User: The target is a YdhG-like domain-containing protein from Actinomycetes, possibly just one domain of it: MITRPHQIDIWLDQLPPERRVEAEELAGQVRAAVDASPELDEAIKWNRLTFTAGGNWHHWVCAVSVTKRACSLLFHKGVLLDDAKSLLEGDGRYLRGMSFARAHDEPGAVAAMVRQAVDRQNDMLPD

The starting binder is a nanobody: EVQLVESGGGLVKPGGSLRLSCAASGFTVSSYTMAWFRQAPGKEREFVSAIFVGGSTTYVDSVKGRFTISRDNAKNSLYLQMNSLRAEDTAVYYCAAFRRSSGGYGYDYYWGQGTLVTVSS

Predicted structure:
């Protein structure tokens, strides 16, 4: 009946057990930050649990990225976010990420960044 | 000193119930993400359930509707209520807490010693 949650559950079941707890905590932080206002779409894209608004996967909002040893929350437009607690890392033009440990330590800041990322989903850097 | 001590395991028939307990000392259970994992003989450890600092919970799909994770802040304890038990639930169950490592950057999990649950006719 609902295939999207099943696909996410399959992806979660493939993770190392500690990484699964971390991924579920990050996903929960994202969902709670917006509290369905707006409702975010969730899908496995590029082997990540990816969140977007308005079905716009080209400008996805954030994603939970998992390797064998680490779990991170990535922001597609992370360079645009107000990062008062200096949680984000990365040197790409747009993409930034933070470790699970930093997100776990600063849930309020993560929630604020998720809300910003939704608000700025279609924003671009000037030329 | 941080310790996690599981109890409540045992032998139970299919369809039965058990309640696992995890007594924590050295930290406050409500301040950390707490989880249950299990490891069946000859298999890798797998996730069962977690309760997060804000109180939300999650479960592996195979136990949804049968298992309930909870905590009691006054007793500083984590629980797993297991109903409608099946043979495939046979495993050693581990209580775990996520915590940042003291004195450095990084994090670790504190693990209990485990309690054995056997579901058999």
């Amino acid at each position: 009946m609902i295939t999207r949650p099943h696909q996410i559950d399959i992806w979660l079941d493939q993770l190392p057990p500690e990484r699964r707890v971390e991924a579920e905590e990050l996903a929960g932080q994202v969902r709670a930050a917006v509290d369905a206002s707006p409702e975010l779409d969730e899908a496995i894209k590029w082997n990540r649990l990816t969140f977007t608004a308005g079905g716009n996967w080209h400008h996805w909002v954030c994603a939970v990225s998992v390797t064998k040893r680490a779990c991170s929350l990535l922001f597609h437009k992370g360079v645009l976010l107000d990062d008062a607690k200096s949680l984000l890392e990365g040197d790409g033009r747009y993409l930034r990420g933070m470790s699970f440990a930093r997100a776990h330590d600063e849930p309020g800041a993560v929630a604020a960044m998720v809300r910003q990322a939704v608000d700025r989903q279609n924003d671009m850097l000037p030329d | 000193e941080v310790q996690l001590v599981e109890s409540g395991g045992g032998l139970v028939k299919p369809g039965g119930s058990l309640r696992l307990s995890c007594a924590a000392s050295g930290f406050t259970v409500s301040s950390y993400t707490m989880a249950w994992f299990r490891q069946a003989p000859g298999k890798e450890r797998e996730f069962v359930s977690a309760i997060f600092v804000g109180g939300s919970t999650t479960y592996v799909d195979s136990v949804k509707g049968r298992f309930t994770i909870s905590r009691d802040n006054a007793k500083n304890s984590l629980y797993l209520q297991m109903n409608s038990l099946r043979a495939e639930d046979t495993a050693v169950y581990y209580c775990a807490a996520f915590r940042r490592s003291s004195g450095g950057y990084g994090y670790d999990y504190y693990w209990g010693q485990g309690t054995l649950v056997t579901v058999s006719s």

Where does it sit?

Reply: On a helical, largely acidic surface, including the target's Pro17 to Glu25 and a patch of Phe100, Ala101, His104 and Asp105. All structures and binding changes here are computed predictions, not measurements. Numbering is sequential along each chain, with no antibody scheme.

User: The first step is Ser31Asp/Phe98Leu. The binder's Ser31, in CDR1, has no steady target contact, while Phe98, in CDR3, rests on the target's Phe100 and His104. Is binding lost?

Reply: No, predicted binding improves, and this becomes the running best. Asp31 makes no steady contact, and Leu98 keeps only target Phe100. The binder's Tyr107 leaves target Glu22 and gains His104 and a hydrogen bond to Asp105, against which the binder's Arg100 stops packing. The smaller leucine may let Tyr107 settle differently, but neither edit can be credited alone.

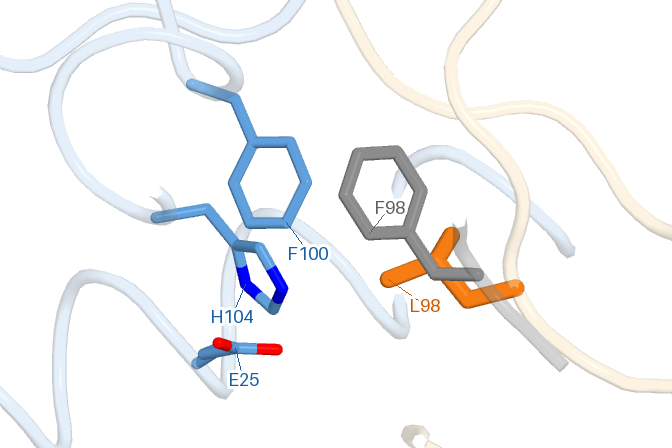
Phe98Leu, with the old side chain gray, the new one orange, and target Glu25, Phe100 and His104 blue. Only one of the repeated predictions is pictured each time, with dashes for its possible hydrogen bonds; only those that persist from model to model count as bonds in the text.

User: The new Leu98 lies against target Phe100. Say what Leu98His does to the interaction.

Reply: It is predicted to loosen it greatly, leaving no reliable pose. A polar imidazole probably suits that phenyl ring less well than a hydrophobic side chain does.

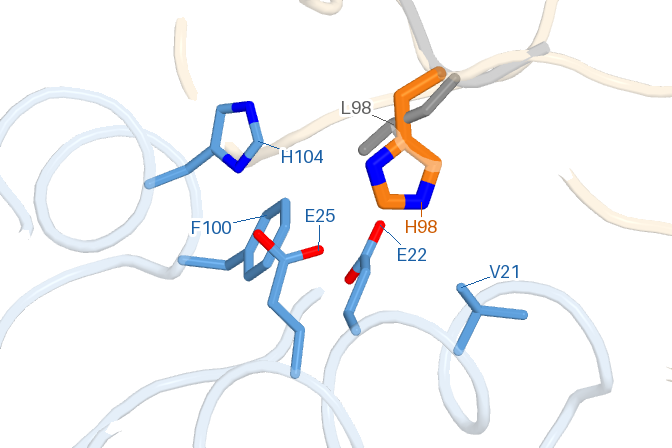
Leu98His beside target Val21, Glu22, Glu25, Phe100 and His104.

User: Thr58, in CDR2, packs against target Glu24 and hydrogen-bonds to it. Does Thr58His represent an improvement?

Reply: No, a large predicted regression, and the binder cannot be placed with confidence. Histidine may be too bulky to reproduce the short hydroxyl contact.

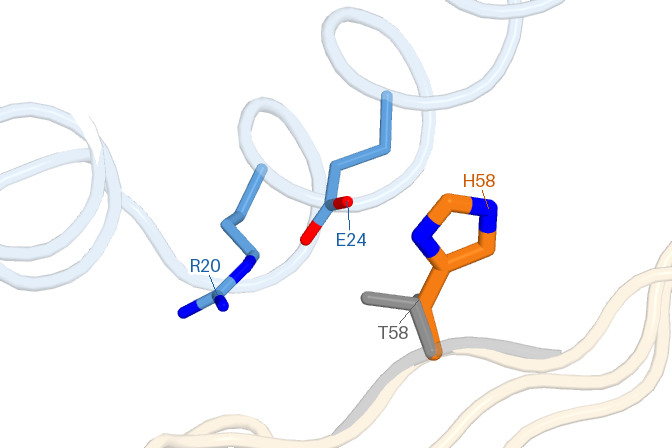
Thr58His overlaid on the earlier pose, with target Arg20 and Glu24.

User: Phe52, also in CDR2, covers target Val21, Glu24 and Glu25. What happens to binding in the Phe52Arg variant?

Reply: It likely goes down sharply, with no dependable pose. Arginine looks attractive beside two glutamates, but the ring probably supplies packing against the valine and the glutamates' carbon stems that charge cannot replace.

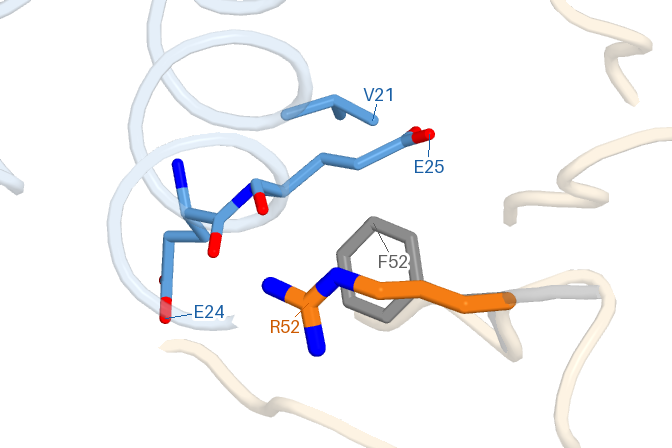
Phe52Arg overlaid on the earlier pose, with target Val21, Glu24 and Glu25.

User: Thr33, in CDR1, hydrogen-bonds to target Glu25, as the binder's Thr58 does to Glu24. Is binding lost with Thr33Lys/Thr58Ser?

Reply: Yes, predicted binding declines steeply, and the placement is uncertain. Lysine may be too long, while serine keeps the hydroxyl but loses a methyl group. This step cannot separate the two effects.

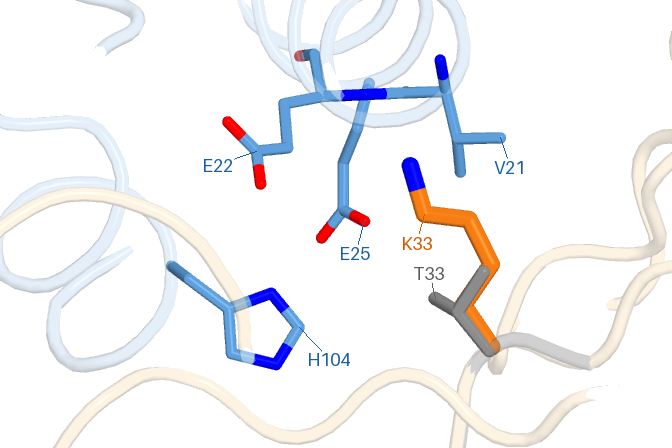
Thr33Lys overlaid on the earlier pose, with target Val21, Glu22, Glu25 and His104.

User: Tyr107, in CDR3, touches target Phe100, Ala101 and His104 and hydrogen-bonds to Asp105. Say what Tyr107Asn does to the interaction.

Reply: The modelled interaction becomes much looser, and no convincing complex emerges. Asparagine is probably too small to cover that patch and reach the aspartate.

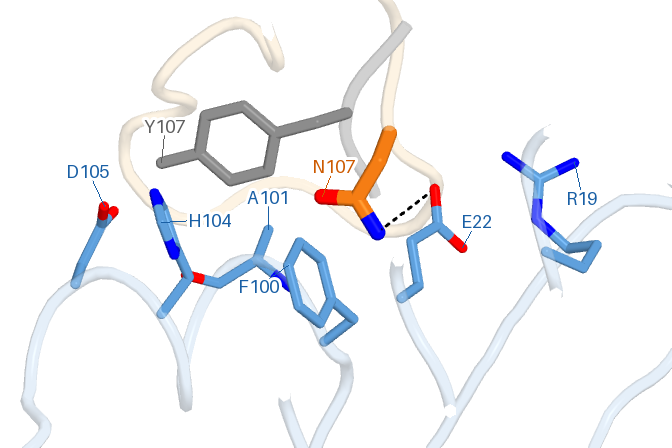
Tyr107Asn beside target Arg19, Glu22, Phe100, Ala101, His104 and Asp105.

User: The running best still has Thr33 bonded to target Glu25. Does Thr33His improve binding?

Reply: No, the prediction is a severe regression, without a trustworthy pose. This suggests the position needs a compact hydrogen-bonding residue, which also fits the earlier lysine variant.

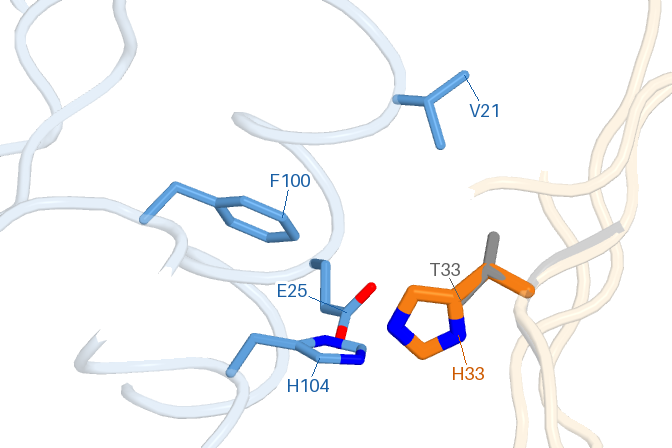
Thr33His overlaid on the earlier pose, with target Val21, Glu25, Phe100 and His104.

User: Arg99, in CDR3, has no lasting contact with the target. What happens to binding with Arg99Leu?

Reply: It is predicted to go up, so the edit joins the running best. Leu99 makes no lasting contact either, and the salt bridge from binder Lys64 to target Asp9 disappears. The contacts don't explain the gain, though an effect on loop shape is possible.

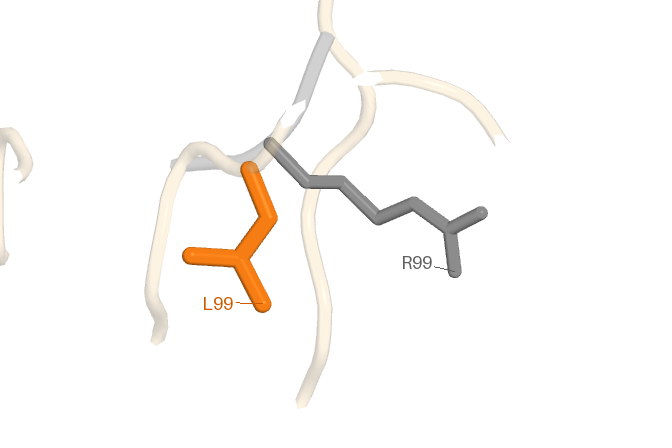
Arg99Leu, with no target residue near enough to draw.

User: Ala50, in CDR2, only grazes target Val21. Is binding lost with Ala50Leu?

Reply: Yes, computed binding declines heavily, so alanine stays. Leu50 packs against target Val21 and Glu24, and the binder's Tyr109 also gains Val21. Added contact need not mean a better fit: the larger side chain may crowd the interface.

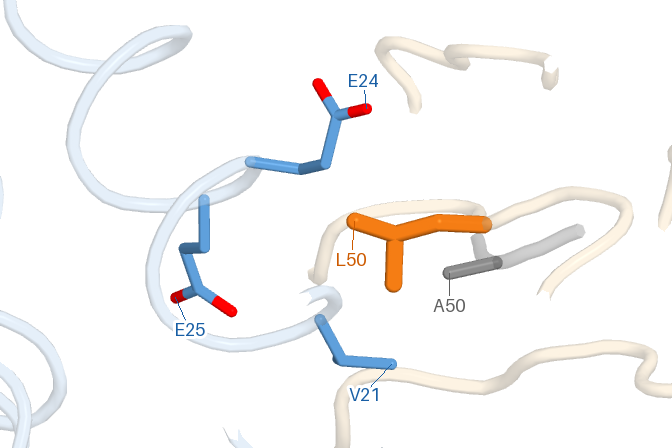
Ala50Leu beside target Val21, Glu24 and Glu25.

User: The binder's Phe52 now rests on target Glu24 and Glu25. Its Tyr107 lies against target Ala101, His104 and Asp105, still hydrogen-bonding to the last. Say what Phe52Arg/Tyr107Glu does to the interaction.

Reply: It is expected to loosen it drastically, and the pose is unresolved. Two aromatic rings are gone, and glutamate may be repelled by target Asp105. Phe52Arg is already damaging alone in an earlier design, so the glutamate's share is unknown.

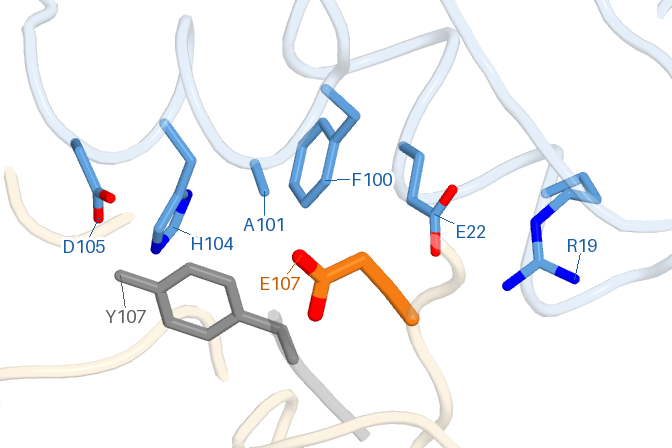
Tyr107Glu overlaid on the earlier pose, with target Arg19, Glu22, Phe100, Ala101, His104 and Asp105.

User: The binder's Leu98 still meets target Phe100. Does Leu98Asn represent an improvement?

Reply: No, a major predicted regression, with no reliable placement. Asparagine is close to leucine in size, so this result, like the histidine one, points to a need for hydrophobic character.

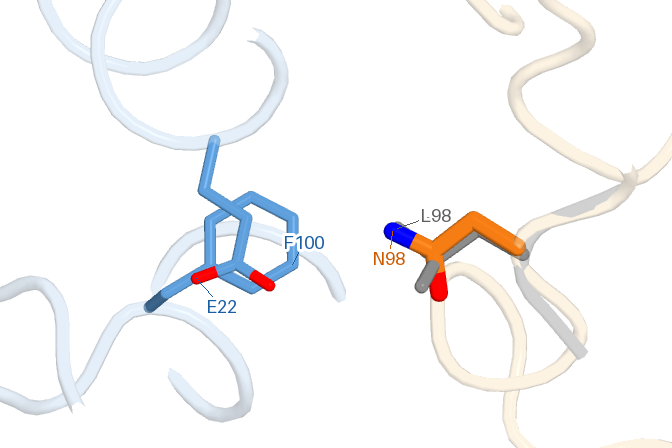
Leu98Asn overlaid on the earlier pose, with target Glu22 and Phe100.

User: Tyr109, in CDR3, leans on target Glu18 and hydrogen-bonds to its backbone. What happens to binding in the Tyr109Lys variant?

Reply: It is predicted to fall a long way, and no credible pose remains. Lysine complements the glutamate's charge but probably cannot replace a flat ring with a well-placed hydroxyl.

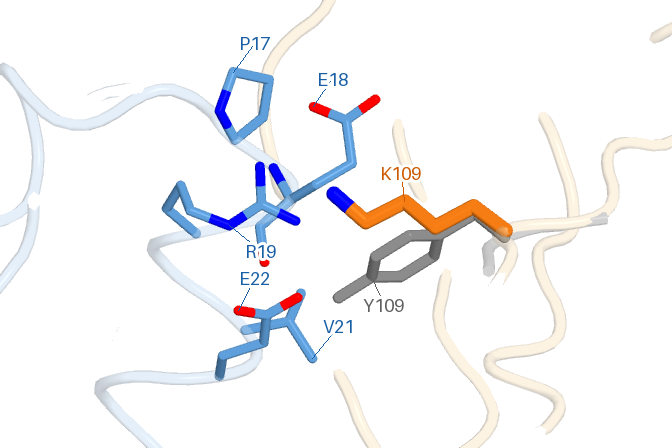
Tyr109Lys overlaid on the earlier pose, with target Pro17, Glu18, Arg19, Val21 and Glu22.

User: Neither Gly54, in CDR2, nor Tyr105, in CDR3, touches the target consistently. Is binding lost with Gly54Asn/Tyr105Ser?

Reply: No, a gain is predicted, and both edits enter the running best. Neither new residue makes a steady contact, so the contacts offer no explanation, and either edit or both could be responsible.

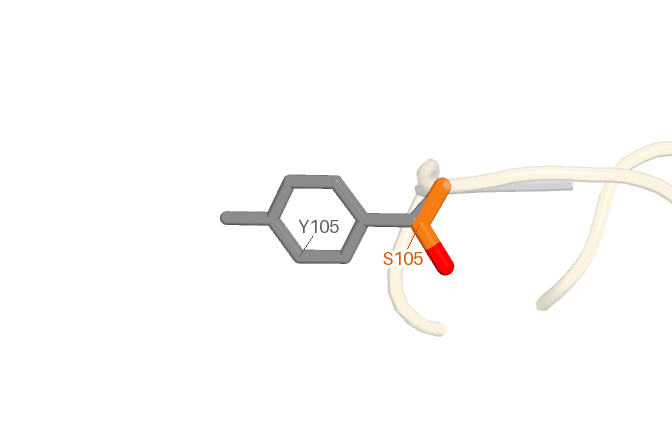
Tyr105Ser, with no target residue close enough to show.

User: The binder's Tyr107 still engages target Ala101, His104 and Asp105, and its Tyr109 holds target Glu18. Say what Tyr107Ser/Tyr109Val does to the interaction.

Reply: It greatly loosens the predicted interaction, leaving the binder's position in doubt. These short side chains probably cannot reach the tyrosines' hydrogen-bond partners or cover the same surface, although their separate costs are unknown.

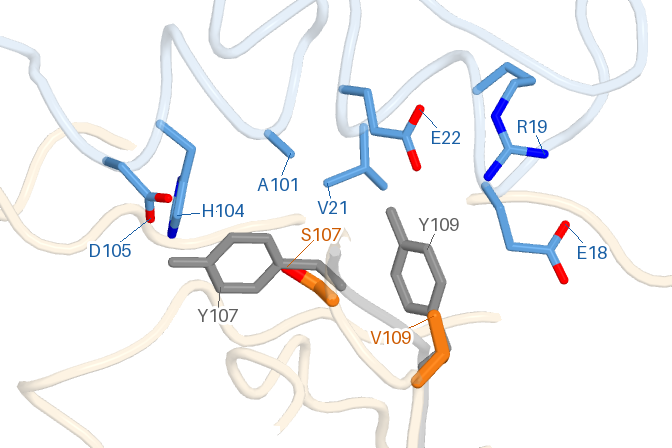
Tyr107Ser/Tyr109Val overlaid on the earlier pose, with target Glu18, Arg19, Val21, Glu22, Ala101, His104 and Asp105.

User: Tyr32, in CDR1, has no stable target contact. Does Tyr32His represent an improvement?

Reply: Yes, a predicted improvement, and it becomes the running best. His32 has no stable contact either, so the cause is unclear. It might influence how the neighbouring Thr33 is presented.

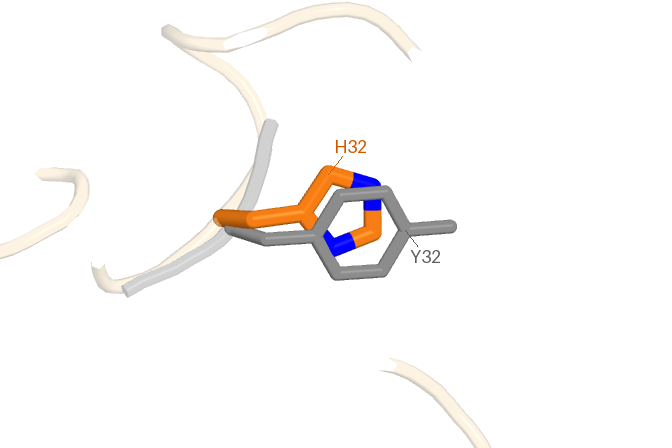
Tyr32His, with no target residue within drawing range.

User: Which design is best overall?

Reply: The one carrying Ser31Asp/Tyr32His/Gly54Asn/Phe98Leu/Arg99Leu/Tyr105Ser. Its interface is confidently modelled, and its predicted binding is far better than the starting design's. Its sequence is: EVQLVESGGGLVKPGGSLRLSCAASGFTVSDHTMAWFRQAPGKEREFVSAIFVNGSTTYVDSVKGRFTISRDNAKNSLYLQMNSLRAEDTAVYYCAALLRSSGGSGYDYYWGQGTLVTVSS

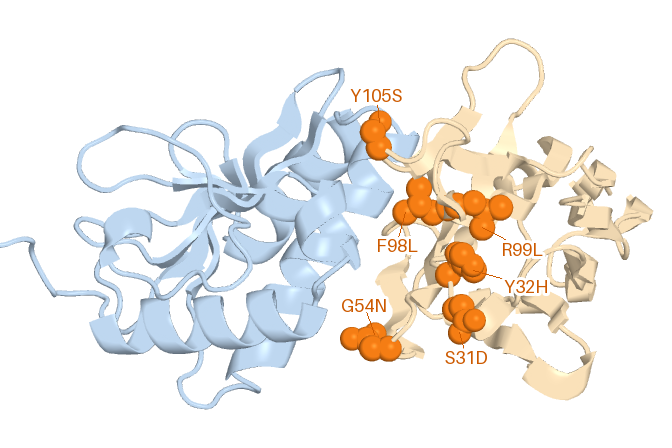
The whole final complex, with the target pale blue, the binder pale orange, and side chains that differ from the start as orange spheres.

User: What does this target want from a binder?

Reply: The predictions favor hydrophobic packing combined with hydroxyl hydrogen bonds. In CDR3, that means a nonpolar residue such as Leu98 against target Phe100, Tyr107 across target Ala101, His104 and Asp105, and Tyr109 on target Glu18. In the other loops, they favor Phe52 over target Glu24 and Glu25, compact Thr58 and Thr33 bonded to those respective glutamates, and a small residue at binder position 50.

The framework's Phe37, Phe47, Val60 and Trp111 together cover target Pro17, Glu18, Arg20 and Val21, and the binder's Arg100 forms a salt bridge with target Asp105, though no step tests these.

The predictions disfavor polar residues at binder position 98, extra bulk at 33, 50 or 58, and replacing the aromatic rings at 52, 107 or 109, even with positive charges facing this acidic surface. They favor keeping that core and varying nearby loop positions that lack steady target contacts, where most of the retained edits lie.